Designing a nanobody against an Aeromicrobium lipoprotein

The target was a lipoprotein from an unclassified Aeromicrobium, possibly a single domain of it: MRPALVTTIIVLGLALGACGDNKEDKMRTIDEVASQARRDIDALAARLGSDPEVREDVITDCTPGQKDSGKDLIYTIHVTIEPGAMDRLKGEIADDLKADGWTVKEDAGSDSVRFAKGDATMGAEVWEDLGKASVGGSGGCVK

The starting nanobody, numbered sequentially rather than by an antibody scheme, was: QVQLQESGGGLVQAGGSLRLSCAASGNIFSMIWVGWYRQAPGKEREFVAAIRLNGSTNYADSVKGRFTISRDNAKNTVYLQMNSLKPEDTAVYYCASNGEYYWGQGTQVTVSS

Predicted starting complex, target first:
Amino acid sequence: MRPALVTTIIVLGLALGACGDNKEDKMRTIDEVASQARRDIDALAARLGSDPEVREDVITDCTPGQKDSGKDLIYTIHVTIEPGAMDRLKGEIADDLKADGWTVKEDAGSDSVRFAKGDATMGAEVWEDLGKASVGGSGGCVK
Amino acid sequence: QVQLQESGGGLVQAGGSLRLSCAASGNIFSMIWVGWYRQAPGKEREFVAAIRLNGSTNYADSVKGRFTISRDNAKNTVYLQMNSLKPEDTAVYYCASNGEYYWGQGTQVTVSS
Repeated sequence: MRPALVTTIIVLGLALGACGDNKEDKMRTIDEVASQARRDIDALAARLGSDPEVREDVITDCTPGQKDSGKDLIYTIHVTIEPGAMDRLKGEIADDLKADGWTVKEDAGSDSVRFAKGDATMGAEVWEDLGKASVGGSGGCVK
Repeated sequence: QVQLQESGGGLVQAGGSLRLSCAASGNIFSMIWVGWYRQAPGKEREFVAAIRLNGSTNYADSVKGRFTISRDNAKNTVYLQMNSLKPEDTAVYYCASNGEYYWGQGTQVTVSS
């Protein structure tokens, strides 16, 4: 009988990797920002259309040729849409995103909407005649 | 497939101005980040200026105060206003987008003394 093993305890808490926080913070920061940006853009794409095709997924220097300038994600998806996608994008989708802390930016053309949250930006451009849309954005520069 | 087309190059006297344009055939997400580069004969290509979709800008020290980068998202176009041009600014100017993922074919700028 090995009852002592039940004591498992807790050791659990110690394994949380708190020990690596100071050295891994930069890497987790870009990884965290990129992961969050991909999730947000994937979710927008899934609300807007179907059959997603990733067109760009790249982490690049914030200032070209300057490796120490920080990193940013550029992420772009194409989707197939049904008629009325633009009305949904400007209406219920934009309303839900505003409730989630996104601000609508009115600097895009009539076929697109851009959203911003902190340094992150995303949005969509809808091609109703082609039955397609582009959904994309960036996570913002992370040093 | 995204195509970038530069325009606005030409011959100008020192002290003059030119405005370059970079238009994309895709959408605004084809230009989340746009940079201008230049290459003079026999030299390495160098960074000139960049603008991001959120409006933030960066400039090479050699052009600060003389060049201004801007964008018109509705036209899917980025501009480089070049003032107080010097003979040393003579080069082929290229635009690139999305972390140098797409490149234009270049436009010649020649500044005579």

All structures and outcomes described here were computed rather than measured, so real binding may differ.

Trial 1. The replacement N58->K, in the binder's CDR2, gave a poorer predicted binder than the starting design. N58 had only grazed the target's C62 and T63, whereas the lysine brought a positive charge close to the target's K143. Repulsion between the two lysines was the likely cost, and a new contact between the binder's Y101 and the target's V58 did not make up for it. The starting design remained the best design so far.

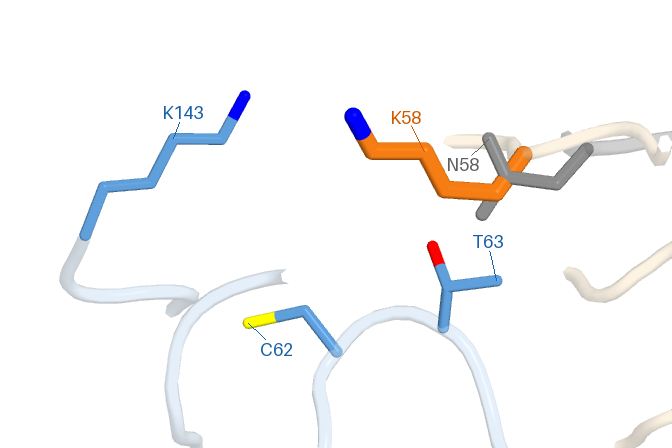
N58->K near the target's C62, T63 and K143, with the old side chain in gray, the new one in orange and target residues in blue. Dashes in these pictures mark polar contacts in a single prediction; the discussion ignores those that don't recur across predictions.

Trial 2. With F29->Q and I32->L together in CDR1, the nanobody was a much poorer predicted binder. F29 had lain against the target's M122, G123, A124 and G136, and I32 against its I74 and G137. After the change, the nanobody could not be placed reliably on the target. Glycines leave a strand's backbone exposed, offering a flat surface that suits an aromatic ring better than a flexible, polar glutamine. Losing the ring was a plausible cause, though leucine's different branching may also have mattered. Neither replacement was kept.

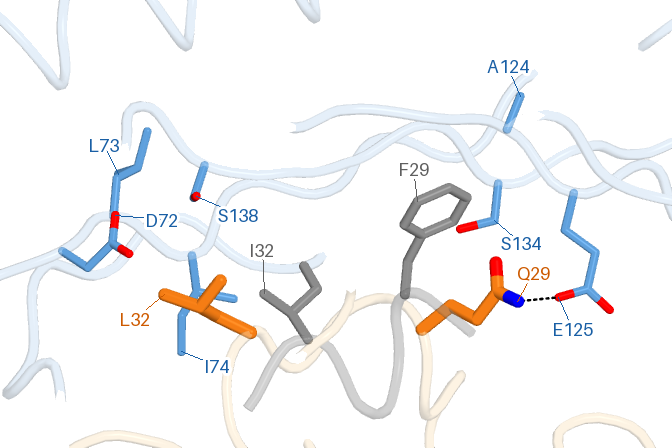
F29->Q and I32->L, with target residues including I74, A124, E125 and S134.

Trial 3. I28->L, also in CDR1, made a better predicted binder. The isoleucine had been in marginal contact with the target's E125, and the leucine formed a hydrogen bond to that residue through its backbone. Leucine branches farther from the main chain than isoleucine does, which may have let the loop settle into a suitable position for the bond. This became the best design so far, and L28 was carried forward.

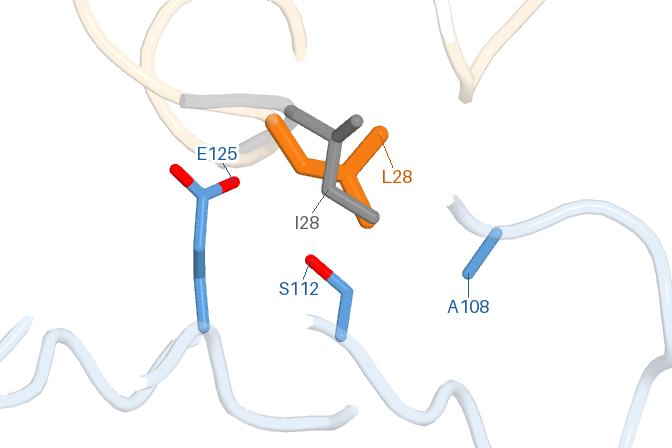
I28->L beside the target's A108, S112 and E125.

Trial 4. The CDR3 replacements N98->K and Y101->M left the nanobody about as good a predicted binder as the best design so far. N98 had hydrogen-bonded to the target's E56 and rested against its I74. The lysine lost the I74 contact but lay along E56 and formed a salt bridge with it. Y101 had only brushed E56, and the methionine found no lasting partner. One polar link to E56 seemed to have stood in for another, and the pair was not adopted.

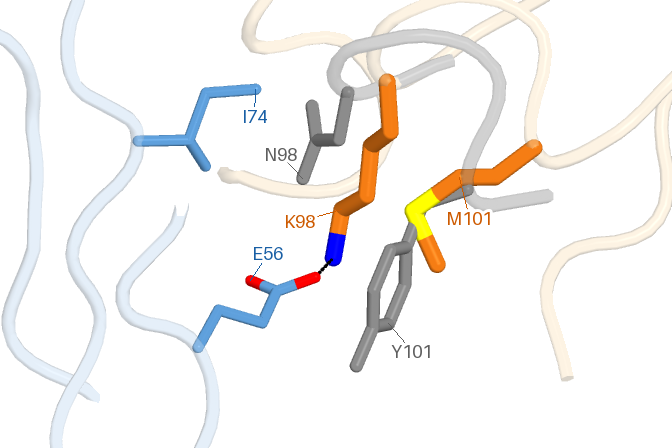
N98->K and Y101->M with the target's E56 and I74.

Trial 5. A much poorer predicted binder came from combining L28->R in CDR1 with N98->Q in CDR3. The old residues had hydrogen-bonded to the target's E125 and E56, respectively, but the variant had no dependable binding position in which to examine the new ones. Arginine added length and charge, while glutamine carried asparagine's amide one carbon farther out. Either could have upset the fit, and both were discarded.

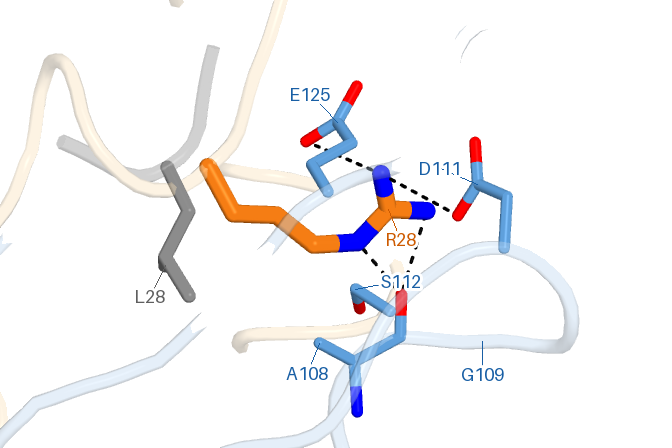
L28->R among the target's A108, G109, D111, S112 and E125.

Trial 6. N54->H in CDR2, paired with N98->M in CDR3, produced a far poorer predicted binder. N54 had hydrogen-bonded to the backbone of the target's D119 and leaned on its T121, while N98 had engaged the target's E56 and I74. It was no longer clear where the nanobody would sit. Methionine cannot donate a side-chain hydrogen bond to E56, and histidine's ring might not fit where a small amide did, but these possible costs could not be separated. Both asparagines stayed.

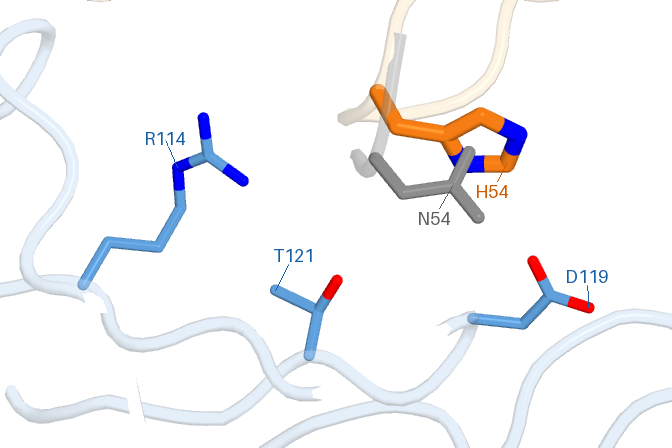
N54->H next to the target's R114, D119 and T121.

Trial 7. When L28->K in CDR1 was combined with L53->Q in CDR2, the result was a much poorer predicted binder. L28 had made its backbone hydrogen bond to the target's E125, and L53 had nestled against the target's R114 and T121. No trustworthy complex emerged for the variant. Although arginine is charged, its long side chain offers a nonpolar surface that leucine may cover better than glutamine. Lysine at position 28 was an equally possible cause, and both leucines were retained.

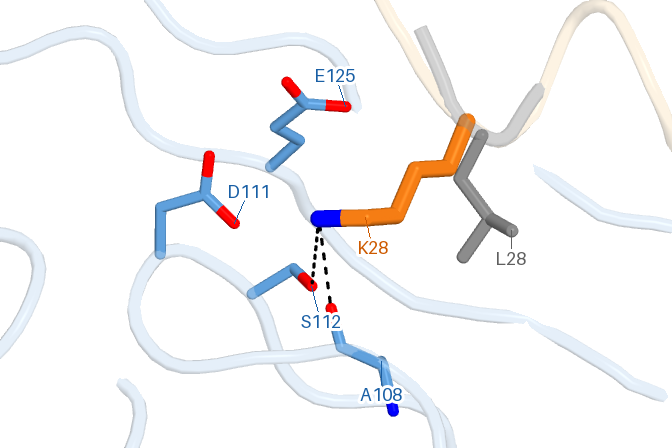
L28->K with the target's A108, D111, S112 and E125.

Trial 8. After N58->D in CDR2, the nanobody was neither a better nor a poorer predicted binder to any clear degree. The asparagine had skimmed the target's T63, and the aspartate lightly touched both C62 and T63. Together with trial 1, this suggested a peripheral position where a long, positive side chain was costly but a negative one earned nothing. The best design so far was unchanged.

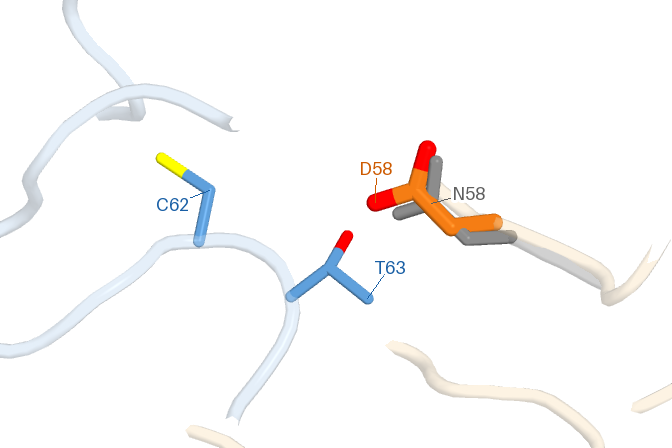
N58->D beside the target's C62 and T63.

Trial 9. L53->P in CDR2 and Y102->W in CDR3 together yielded a far poorer predicted binder. L53 had covered the target's R114 and T121, and Y102 had hydrogen-bonded to its E56. The variant's placement was too uncertain to assign new contacts. Proline restricts the backbone and lacks leucine's reach, while tryptophan is bulkier than tyrosine and has no hydroxyl. Either might have accounted for the loss, and neither was carried forward.

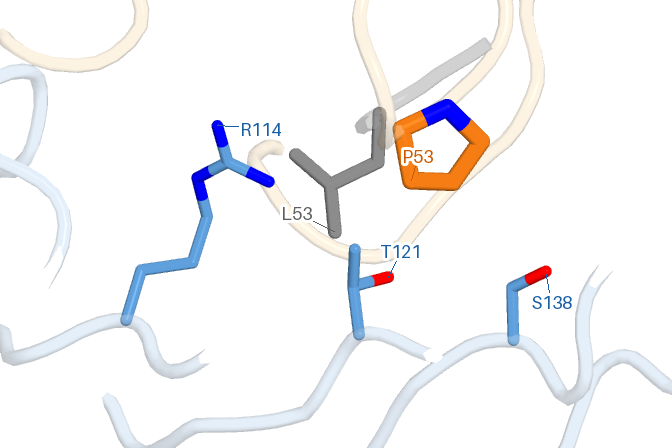
L53->P near the target's R114, T121 and S138.

Trial 10. The nanobody carrying N27->D in CDR1 and N98->Y in CDR3 was a poorer predicted binder. N27 had rested on the target's E125 and W127. The aspartate kept W127 and hydrogen-bonded to the target's S134, but it lost E125, perhaps because both were negatively charged. At position 98, tyrosine lay against the target's V58 and I74 but gave up the hydrogen bond to E56. The added nonpolar contact apparently did not offset these losses, and the pair was set aside.

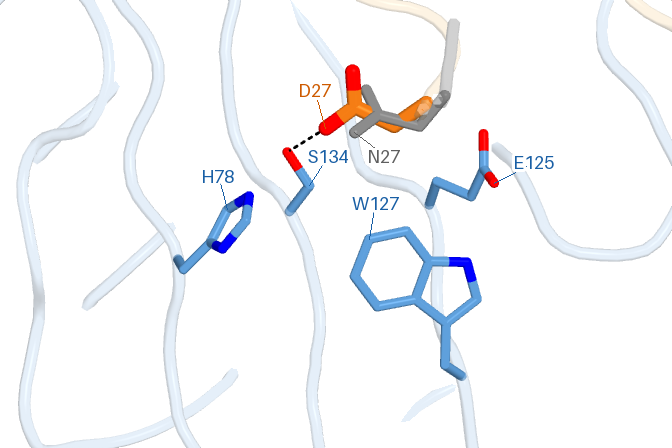
N27->D with the target's H78, E125, W127 and S134.

Trial 11. Two CDR3 replacements, G99->A and Y101->K, gave a better predicted binder. G99 had made only glancing contact with the target's T60 and I74, whereas the alanine, with its added methyl group, sat against T60. The lysine turned the tyrosine's faint contact with the target's E56 into a salt bridge. Unlike in trial 4, this charge pairing came with N98 still in place. Both changes made chemical sense, but neither was tested alone. They were kept in the new best design so far.

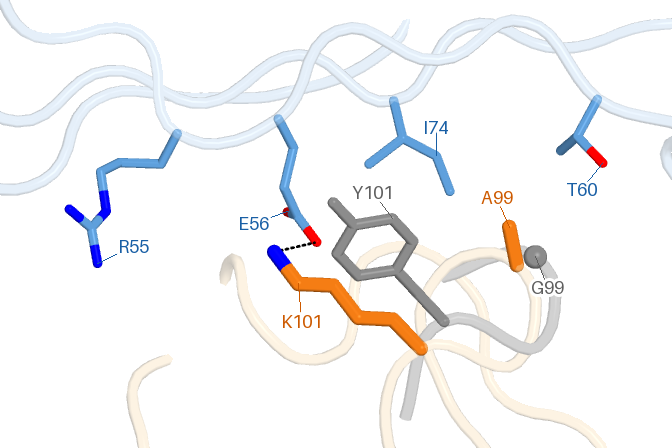
G99->A and Y101->K with the target's R55, E56, T60 and I74.

Trial 12. N98->L and K101->S, both in CDR3, resulted in a much poorer predicted binder. The leucine could not reproduce N98's hydrogen bond to the target's E56 and was only loosely in touch with E56 and I74. The short serine lost K101's salt bridge and made no persistent contact. The binder's F29 gained contacts with the target's T76 and V135, but removing both polar links to E56 probably counted for more. N98 and K101 were retained.

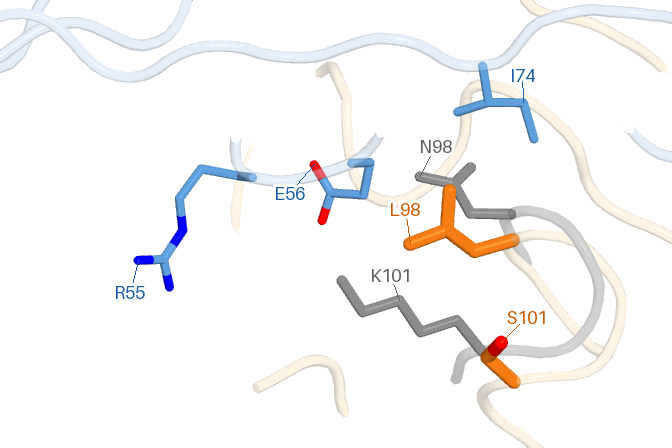
N98->L and K101->S near the target's R55, E56 and I74.

Trial 13. The variant with L28->N in CDR1 and R52->K in CDR2 was a far poorer predicted binder. N28 preserved the backbone hydrogen bond to the target's E125. R52, however, had lain against the target's C62 and hydrogen-bonded to its backbone, and the lysine merely brushed the target's C62, D72 and C141. The nanobody shifted: its N58 settled on the target's T63, while its F29 left the target's S134 and its I32 left I74. This pointed to a need for arginine's broad guanidinium group rather than charge alone, although N28 could have contributed. Neither replacement was adopted.

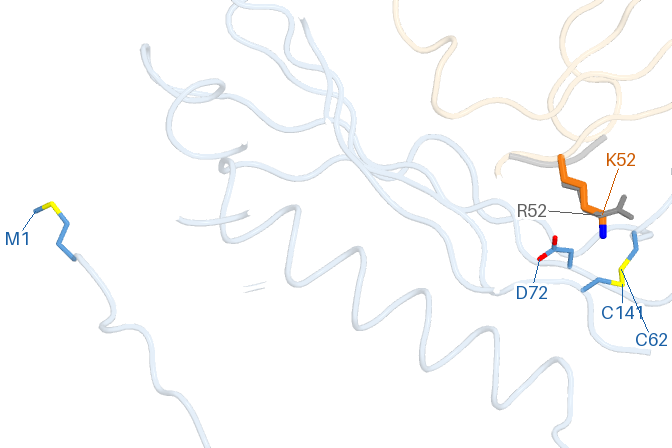
R52->K with the target's M1, C62, D72 and C141.

Trial 14. On its own, M31->A in CDR1 made a much poorer predicted binder. M31 had no consistent contact with the target, yet the alanine variant could not be positioned with any certainty. The contacts did not explain this result. The methionine may have supported the shape of the loop that presented the binder's F29 and I32, and it was kept.

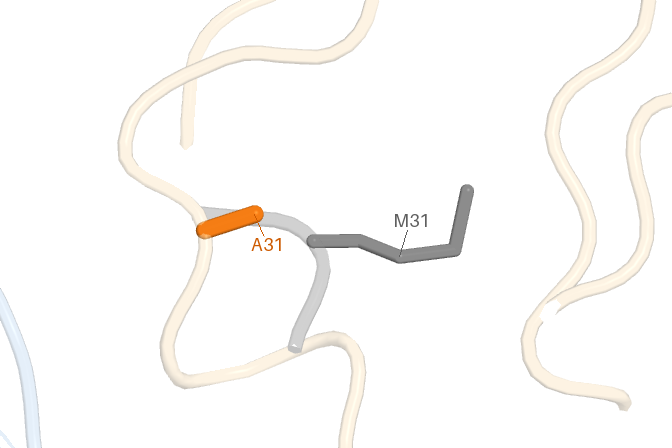
M31->A, with no target residue near enough to be drawn.

Trial 15. Combining F29->Y in CDR1 with N58->S in CDR2 led to a better predicted binder. Like phenylalanine, the tyrosine lay over the target's G123, A124 and G136, though it traded contact with S134 for E125. It also hydrogen-bonded to the target's S112 and the backbone of V113, as its added hydroxyl allowed. S58 stayed peripheral, grazing the target's C62 and T63. Elsewhere, the binder's I32 gained the target's G136, its W33 gained I74, and its K101 hydrogen-bonded to the backbone of the target's R55. The contacts suggested that tyrosine mattered more, but it was not tested alone. Both replacements entered the best design so far.

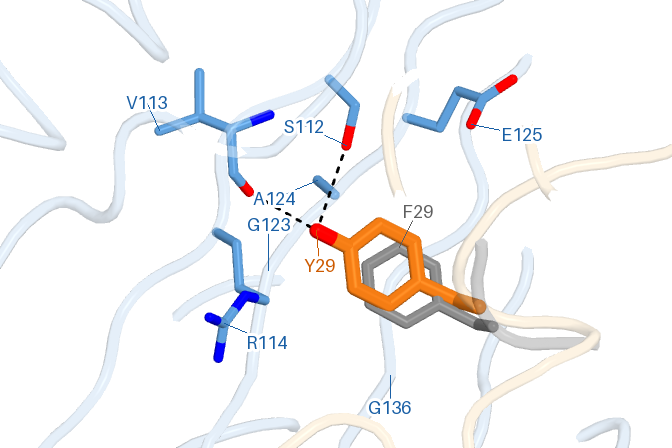
F29->Y among the target's S112, V113, R114, G123, A124, E125 and G136.

Trial 16. G26->F in CDR1 gave an essentially equivalent predicted binder. The glycine had been just within reach of the target's E125, and the phenylalanine only skimmed E125 and W127. The large ring was apparently tolerated at this edge without finding a snug surface, and it was not kept.

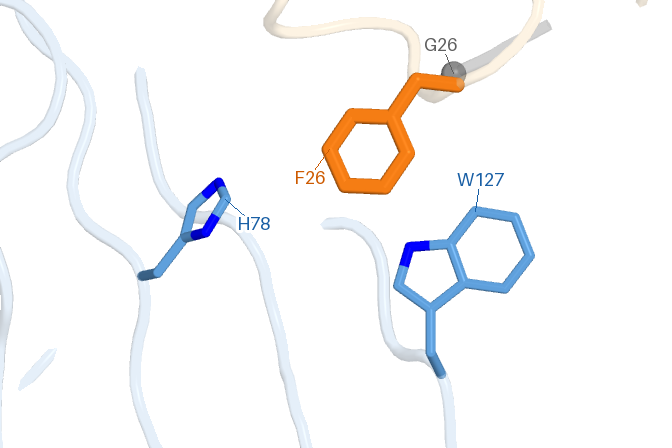
G26->F near the target's H78 and W127.

The best design overall came from trial 15 and carried I28->L, F29->Y, N58->S, G99->A and Y101->K. It was a far better predicted binder than the starting nanobody, and its interface was modelled with confidence.

Its sequence was: QVQLQESGGGLVQAGGSLRLSCAASGNLYSMIWVGWYRQAPGKEREFVAAIRLNGSTSYADSVKGRFTISRDNAKNTVYLQMNSLKPEDTAVYYCASNAEKYWGQGTQVTVSS

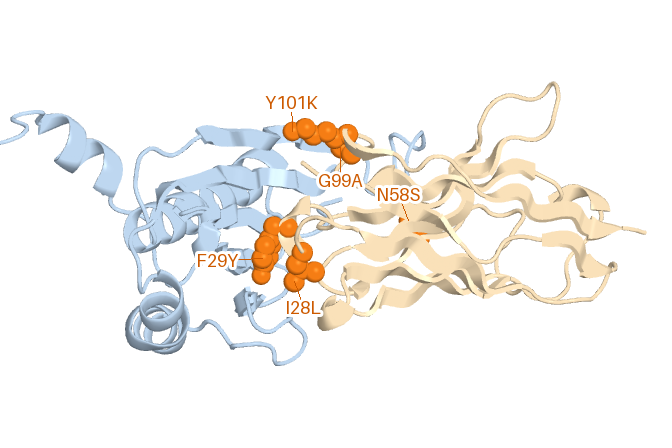
The whole final complex, with the target in pale blue, the binder in pale orange and the side chains that differ from the start as orange spheres.

Against this target, the predictions favored a CDR1 fitted closely to the exposed strands. That meant an aromatic ring at binder position 29, preferably tyrosine, over the target's G123, A124 and G136, with hydrogen bonds to S112 and V113. Around it, the binder's neutral N27 met the target's E125, W127 and S134, L28 bonded to E125 through its backbone, and the nonpolar I32 covered I74, G136 and G137. M31 appeared necessary despite having no steady target partner.

In CDR2, the predictions favored arginine at 52 for the target's C62 backbone and D72, leucine at 53 for R114 and T121, and asparagine at 54 for the D119 backbone, although these positions were only changed alongside others. The binder's W33 and F47 supplied aromatic surfaces for the target's P64, and its framework N73 and A74 hydrogen-bonded to the target's D107. In CDR3, the favored arrangement was a small alanine at 99 against the target's T60 and polar partners for its E56: N98 donated a hydrogen bond, while K101 in the final model lay against E56 and bonded to the R55 backbone.

The clearest things to avoid, according to the predictions, were lysine at binder position 58 and alanine at 31. Paired replacements also argued, less directly, against losing the ring at 29, placing a long positive side chain at 28, exchanging R52 for lysine, or leaving the target's E56 without its polar partners.